# An antibody Fv against a phage DUF3310 protein

A tryptophan stands out on one helix of this site, among leucines and many acidic side chains. The target is a DUF3310 domain-containing protein from Caudoviricetes, possibly just one domain of it. Every structure and binding effect described here is predicted by computation, not measured.

Target: MTHDPVNHPDHYTSHPSGVECIEITRWLSFDVGNAVKYVWRAGLKEATEPAEDLGKARFYLLDMLGKLPSRNISPPPREAKHLLVRVITAESEQYGEDHPRVWFYRFIRDGMYPQALKELDEMLEDLGIGLEL

Starting Fv: VH: QVQLVQSGAEVKKPGSSVKVSCKASGYLFKYYDIHWVRQAPGQGLEWIGYIEIYRGIIEYNQNFKDKATITADESTNTAYMELSSLRSEDTAFYFCARSYRALDYWGQGTTVTVSS VL: DIQLTQSPSSLSASVGDRVTMSCKSSQSLYNSIHGINLLAWYQQKPGKAPKLLIYWASILQSGVPSRFSGSGSGTDFTLTISSLQPEDIATYYCHQSYSGNTFGGGTKLEIK

A model of the two together, with the target as the first chain:
């Protein structure tokens, strides 16, 4: 067994970048961190309910956007940005440069959260999920 | 499925005004910009302006700043464009469109005819 | 105040031909922050709303046939139809969203 399930659960350590999800999300607000976590989970090859996870990511991003004016929303700190670049690179290699997952992580890195929401909605539409109004 | 449904054709006299509606369904209306585009008979497409509903930002083509007024009503998921002081040159098809990376969904168009 | 010039203004081709048309911008449309060109291509058939074909200069919109492709960067852009079909009779418009919003004058495509 090459995994360490106690300290490095497969759920968050199997990303192609080699980055663990918590290394990024510990630097993010609750809502943004959960949005990242659920998009992350939905993209793992062992994901069983990616549409449900994307829906949860959407809930958290909508919660944040509904509470804060867009002018007051800060990008991730430098610590998270460095790791997001590695995630983006690996996602680009796996899904292609134009994929909504790749642009979701780019927009999160840059603090462009309304744009990240649009990419998340596209991921849901690609799975055949109608968006609730 | 994303859908934009526009109000019906209008025939107006010079000097009057018209308000065209664009009702959205199938997506989160607040988070997508709505653009308005004009096409005079036999002519190309001309951008009028847009509204970024989330932030309440409205931008106009300079040629339409004194002609068009763009608004949105989130409670009904409807965008509006009002044209004032109508002239015969305002006779055209008017389209609304949603923006995701580009103008990915369009309304069916509304004919506005200005004649005496 | 970006102007888009499309050429030719009209063209005629046979079914199966490779068709190209040009869109030239008065200013660069390249966004260096995200590495994309803010140029899109639309197809419009008579009496219908425009339909998005290509966004960010080269990305095919979902549901658009793969015979359509876009290329170019900065100020010079091309739409290509690799094998013309009868249903491709339309007018084609480019559009920029780099600064303000501008449509090109269109290229009317007819089948011989």
């Amino acid at each position: 067994m090459t995994h360490d399930p106690v300290n490095h659960p497969d759920h968050y350590t199997s990303h192609p970048s080699g980055v663990e999800c918590i290394e990024i999300t510990r630097w993010l607000s609750f809502d943004v961190g959960n949005a990242v976590k659920y998009v992350w989970r939905a993209g793992l090859k062992e994901a069983t309910e990616p549409a449900e996870d994307l829906g949860k990511a959407r809930f958290y991003l909508l919660d944040m956007l509904g509470k804060l004016p867009s002018r007051n929303i800060s990008p991730p700190p430098r610590e998270a940005k460095h790791l997001l670049v590695r995630v983006i690179t690996a996602e680009s290699e796996q899904y292609g440069e134009d994929h909504p997952r790749v642009w979701f992580y780019r927009f999160i890195r840059d603090g462009m959260y309304p744009q990240a929401l649009k990419e998340l909605d596209e991921m849901l539409e690609d799975l055949g999920i109608g968006l609730e109004l | 499925q994303v859908q934009l449904v526009q109000s019906g054709a209008e025939v107006k006299k010079p000097g009057s005004s018209v308000k065209v509606s664009c009702k959205a369904s199938g997506y989160l209306f607040k988070y997508y910009d709505i653009h308005w585009v004009r096409q005079a008979p036999g002519q190309g497409l001309e951008w009028i302006g847009y509204i970024e509903i989330y932030r309440g930002i409205i931008e106009y083509n300079q040629n339409f700043k004194d002609k068009a007024t763009i608004t949105a009503d989130e409670s009904t998921n409807t965008a509006y464009m009002e044209l004032s002081s109508l002239r015969s040159e305002d006779t055209a098809f008017y389209f609304c469109a949603r923006s995701y990376r580009a103008l990915d969904y369009w309304g069916q168009g509304t004919t506005v005819t200005v004649s005496s | 105040d970006i102007q888009l010039t499309q050429s030719p203004s009209s063209l005629s081709a046979s079914v199966g031909d490779r068709v190209t048309m040009s869109c030239k911008s008065s200013q660069s449309l390249y966004n260096s922050i995200h590495g994309i060109n803010l140029l899109a291509w639309y197809q419009q058939k008579p009496g219908k709303a425009p339909k998005l074909l290509i966004y960010w200069a080269s990305i095919l919109q979902s549901g658009v046939p793969s015979r359509f492709s876009g290329s170019g960067s900065g100020t010079d852009f091309t739409l290509t139809i690799s094998s013309l079909q009868p249903e491709d009779i339309a007018t084609y418009y480019c559009h920029q969203s780099y600064s303000g919003n501008t449509f090109g004058g269109g290229t009317k495509l007819e089948i011989k």

Numbering runs sequentially along each chain, with no antibody scheme. Binder residues are marked VH or VL, and each mutant is compared with the parent, the best design so far.

At the start, VH L28, Y31 and Y54 lie against target leucines, and VH Y100 meets target K118, E119 and E122. VH R101 and VL H34, I36 and W56 surround target W103.

## CDR-H3 and the flanking CDR1 loops

What does VH L28M/S99N/Y100H, spanning CDR-H1 and CDR-H3, do? The modelled interaction gets much weaker. In the parent, VH L28 rests on target R58, L62 and L133, VH S99 grazes target K118, and VH Y100 hydrogen-bonds to target E119. The mutant has no reliable placement, and no single mutation can be blamed.

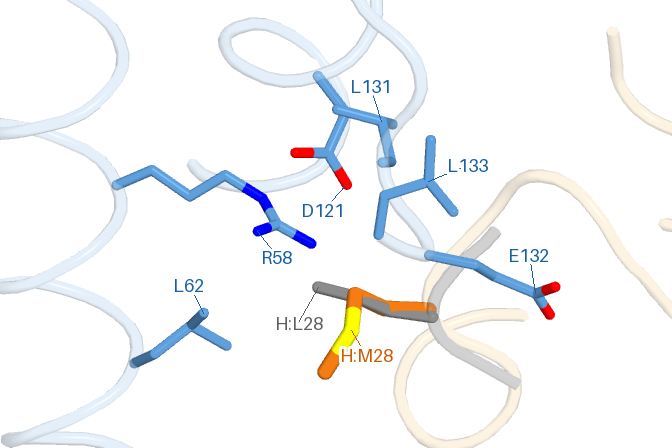
VH L28M near target R58, L62 and L133, with the old side chain gray, the new one orange and target residues blue. Here and below, any dashes link polar atoms that lie close in one sampled model; a bond that most other predictions lack is treated as absent in the text.

How does VH Y100R fare alone? Predicted binding weakens. Arginine forms salt bridges with target E119 and E122, but loses the tyrosine's packing against E119. Here, complementary charge apparently does not make up for the ring's fit.

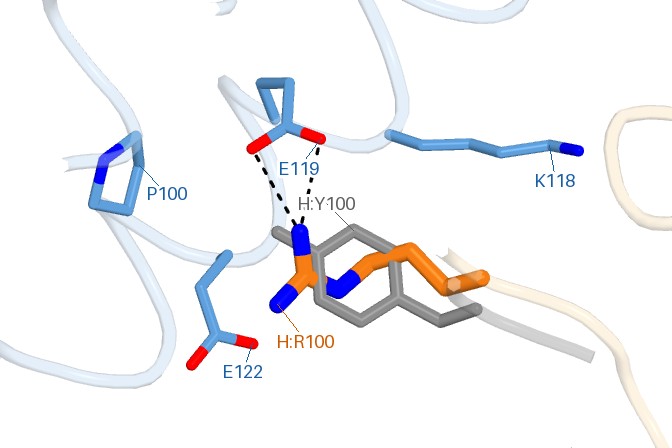
VH Y100R beside target K118, E119 and E122.

What about VL I33Q, in CDR-L1? The modelled interaction strengthens, making this the parent. Isoleucine has no lasting target contact, while glutamine brushes target D110. A polar amide may suit this acidic edge, though the contacts explain little: VH L28 also leaves target R58, and VH Y32 loses its hydrogen bond to target D121.

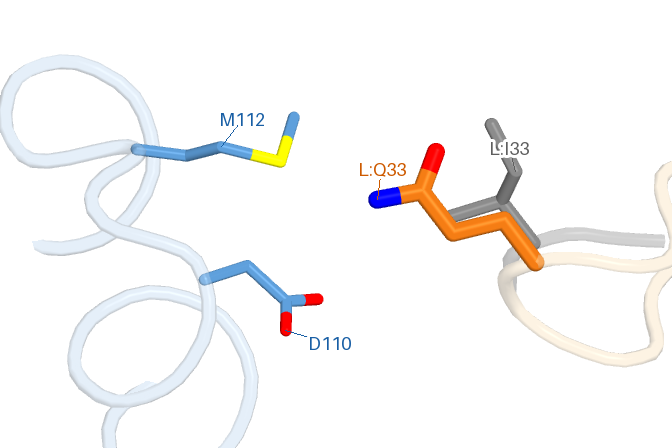
VL I33Q near target D110 and M112.

What happens with VH Y100S? The computed interaction is weaker. Serine only grazes target K118, giving up the tyrosine's packing and its hydrogen bond to target E119. The two contacts just lost elsewhere return, but serine is probably too short to span this surface.

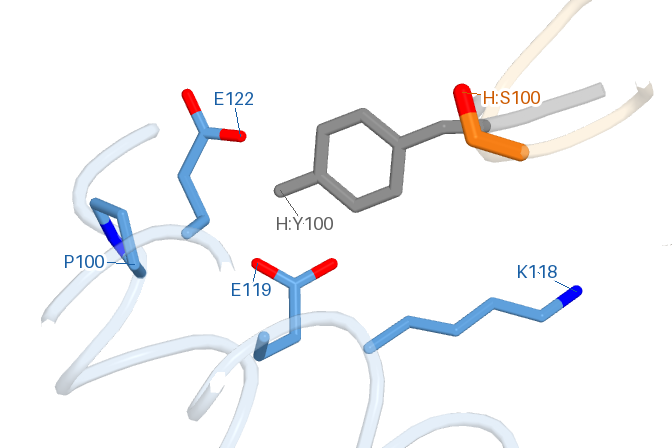
VH Y100S with target K118, E119 and E122.

## The VH loops along the target's helices

What does VH Y54I do in CDR-H2? Modelled binding weakens sharply. The tyrosine lies on target L65 and P114, and the mutant finds no dependable pose. In this parent, the arrangement may rely on the ring's reach.

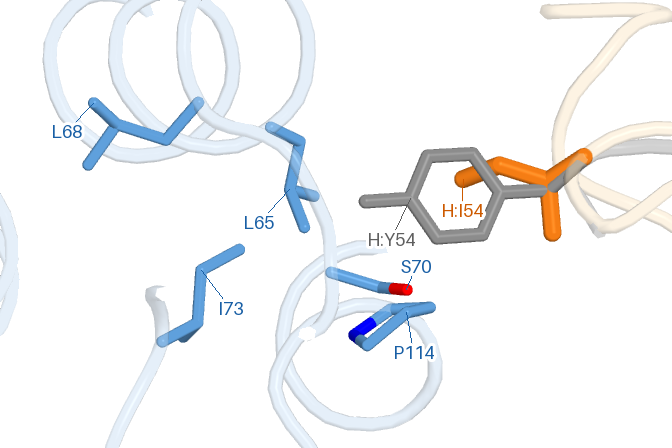
VH Y54I, laid onto the parent's pose, near target L65 and P114.

How does VH G26S, in CDR-H1, compare? The predicted interaction is essentially unchanged, and the parent stays. Glycine and serine both merely skim target L133, so the added hydroxyl has no evident partner.

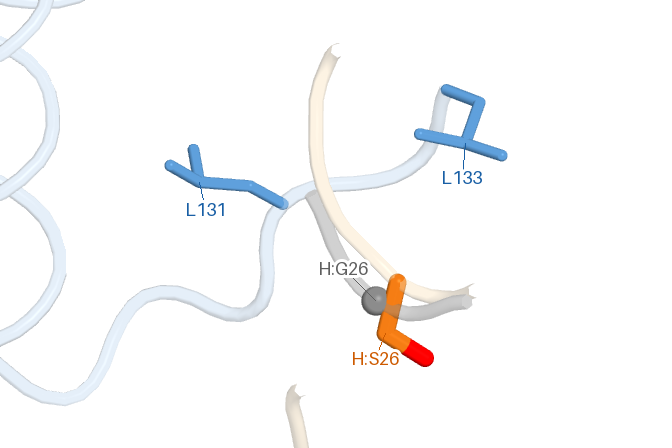
VH G26S near target L131 and L133.

What comes of VH Y27W/Y31G/Y54I? The modelled interaction gets stronger, and all three mutations are carried forward. The pose shifts. VH Y27 brushes target L133 in the parent, whereas W27 brushes target E125 and G130. VH Y31 packs against target L62, L65 and L117, whereas G31 makes only glancing contacts. VH I54 now covers target L62 and L65, and VH L28 trades target L62 and L133 for R58, D121 and L124.

Removing the ring at VH 31 may let isoleucine reach the leucines, which would explain why VH Y54I fares so differently alone. No mutant isolates that effect.

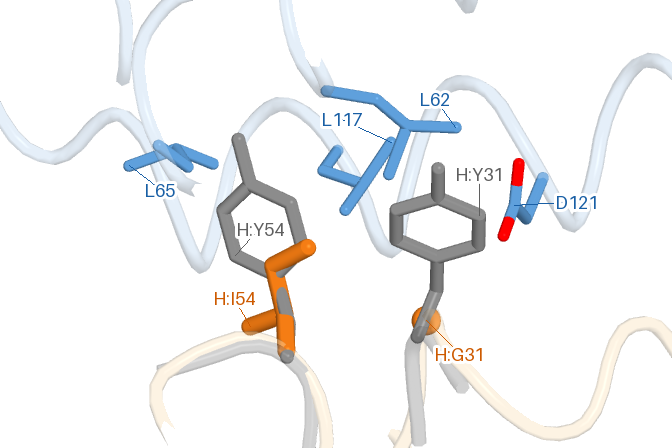
VH Y54I and Y31G near target L62, L65, L117 and D121, with the old binder laid onto the new pose.

How does VH Y100R behave in this pose? Predicted binding holds level, so tyrosine stays. Arginine makes salt bridges to target E119 and E122 and this time keeps all three of the tyrosine's packing partners, which may explain the tie. Nearby, VH Y32 gains contact with target K118 but loses a hydrogen bond to target E122.

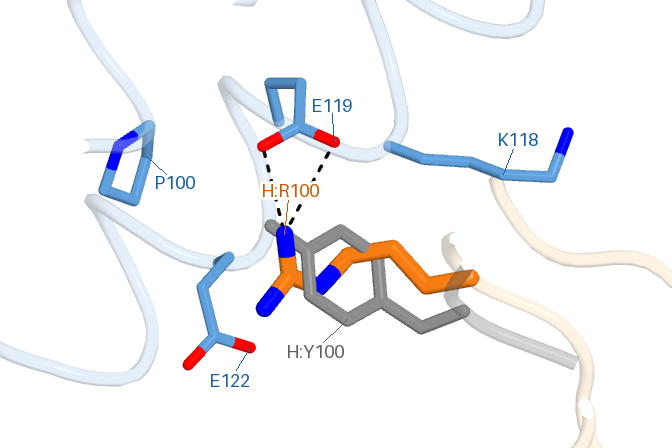
VH Y100R against target K118, E119 and E122.

What about the isomer swap VH L28I? It weakens the modelled interaction. Both residues contact target D121, L124 and E125, with a backbone hydrogen bond to E125. Isoleucine adds target L133 but loses R58 and G130. Branching closer to the backbone seems to fit this niche less well.

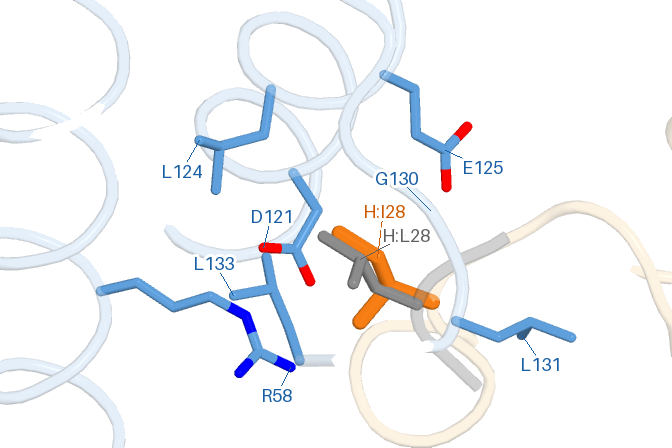
VH L28I among target R58, D121, L124, E125, G130 and L133.

## The charged patch and the C-terminal loop

What follows from VH R98F, at the base of CDR-H3? The computed interaction becomes far weaker. Arginine forms salt bridges with target E122 and E125, while the mutant cannot be placed with confidence. A rigid, nonpolar ring may be hard to accommodate beside these carboxylates.

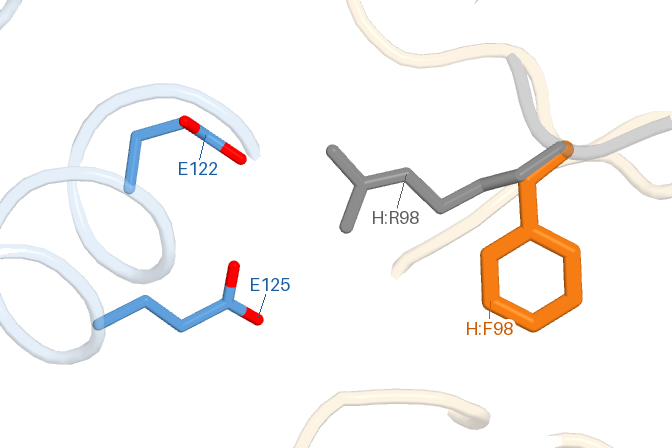
VH R98F, laid onto the parent's pose, near target E122 and E125.

What does VH D33E change in CDR-H1? Predicted strength stays about the same, and aspartate is retained. Either acid forms a salt bridge with target K118. The longer glutamate also packs against that lysine, and VH Y32 and S99 gain contacts with it, without a net benefit.

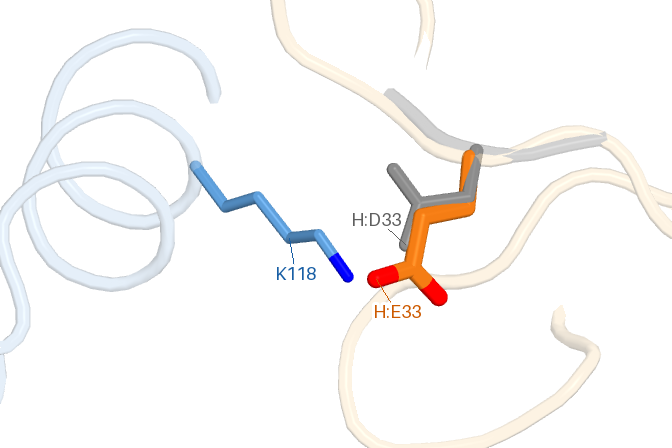
VH D33E beside target K118.

And the charge reversal VH R98E? The modelled interaction scarcely changes, so the parent stands. Both salt bridges vanish, and glutamate makes no persistent target contact. New hydrogen bonds from VH S99 to target K118 and from the VH L28 backbone to target R58 may compensate, although VH L28 and Y32 also lose contacts. Lost salt bridges alone therefore seem unlikely to explain the phenylalanine result.

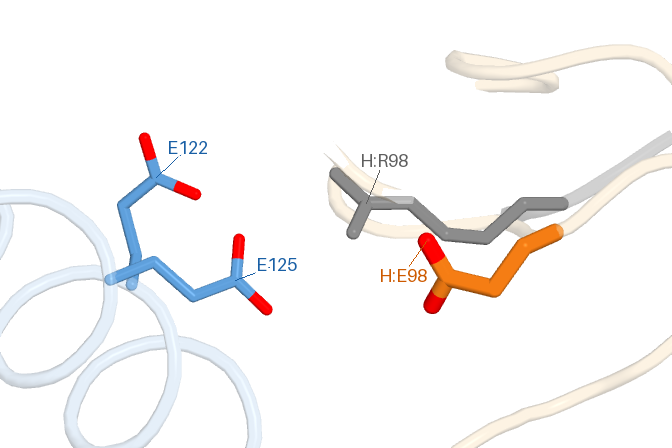
VH R98E near target E122 and E125.

How does VH R101W fare in CDR-H3? Predicted binding is much weaker. Arginine lies against target W103, hydrogen-bonds to the target D98 backbone and forms a salt bridge with target E119. The mutant yields no trustworthy pose. Tryptophan could offer packing, but probably cannot reproduce that polar network.

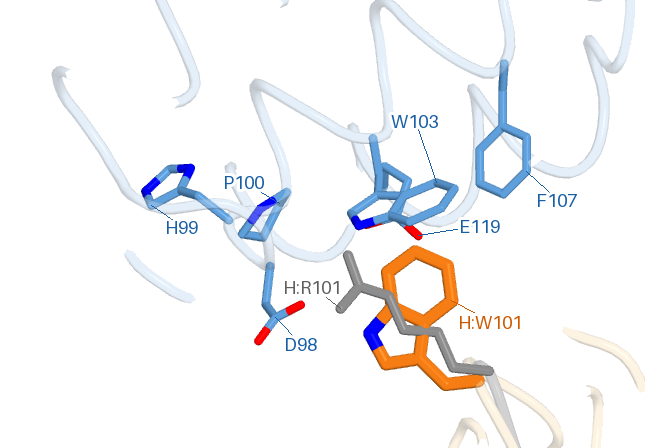
VH R101W, laid onto the parent's pose, near target D98, W103 and E119.

What does VH G26S do in the present parent? The modelled interaction grows stronger, and serine is kept. Glycine only skims target G130 and L131, whereas serine hydrogen-bonds to the G130 backbone. VH S25 also pairs backbones with target E132, and the VH L28 backbone bonds to target R58, while VH Y32 sheds several contacts. The shifted pose seems to give the hydroxyl a partner it previously lacked.

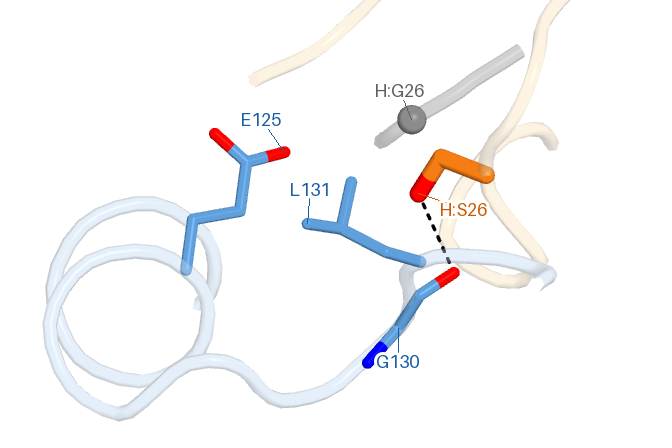
VH G26S near target E125, G130 and L131.

How does VH Y100R compare on this background? Computed binding is about equal, and tyrosine remains. Arginine packs on target K118 and E122, but loses the contacts with E119 and forms no salt bridge. The contacts do not explain the tie.

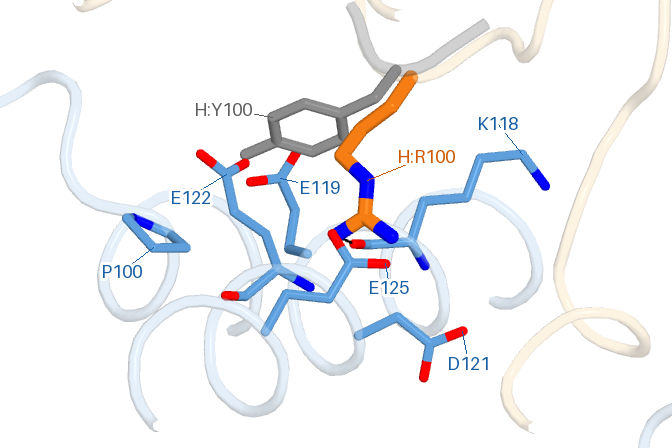
VH Y100R with target K118, E119 and E122.

## The assembled interface

The best design combines VH G26S/Y27W/Y31G/Y54I with VL I33Q. Its modelled interaction is far stronger than the starting design's, and its predicted interface is confident.

Final Fv: VH: QVQLVQSGAEVKKPGSSVKVSCKASSWLFKGYDIHWVRQAPGQGLEWIGYIEIIRGIIEYNQNFKDKATITADESTNTAYMELSSLRSEDTAFYFCARSYRALDYWGQGTTVTVSS VL: DIQLTQSPSSLSASVGDRVTMSCKSSQSLYNSQHGINLLAWYQQKPGKAPKLLIYWASILQSGVPSRFSGSGSGTDFTLTISSLQPEDIATYYCHQSYSGNTFGGGTKLEIK

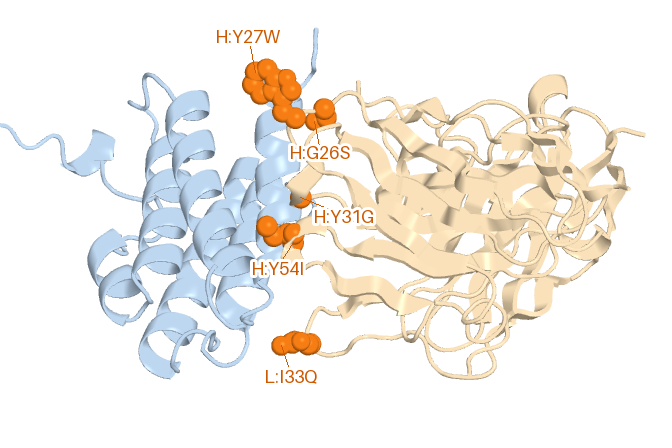
The final complex, with the target pale blue, the binder pale orange and side chains that differ from the start as orange spheres.

## What the predictions favor

At target W103 and E119, the predictions favor arginine at VH 101, combining packing with polar bonds. VL H34, I36 and W56 complete the enclosure of W103, though they go untested. Near target D110, polar glutamine is preferred to isoleucine at VL 33.

Across target K118, E119 and E122, VH 100 needs reach: tyrosine serves, and arginine at best matches it. Either acid at VH 33 suits target K118, and VH 98 tolerates either charge.

Toward the target's C terminus, the predictions favor leucine at VH 28 and, in the shifted pose, serine at VH 26 to bond with the target G130 backbone. Isoleucine at VH 54 suits target L62 and L65 when it comes with VH W27 and G31.

They disfavor phenylalanine at VH 98, tryptophan at VH 101, serine at VH 100, isoleucine at VH 28, and VH Y54I on its own.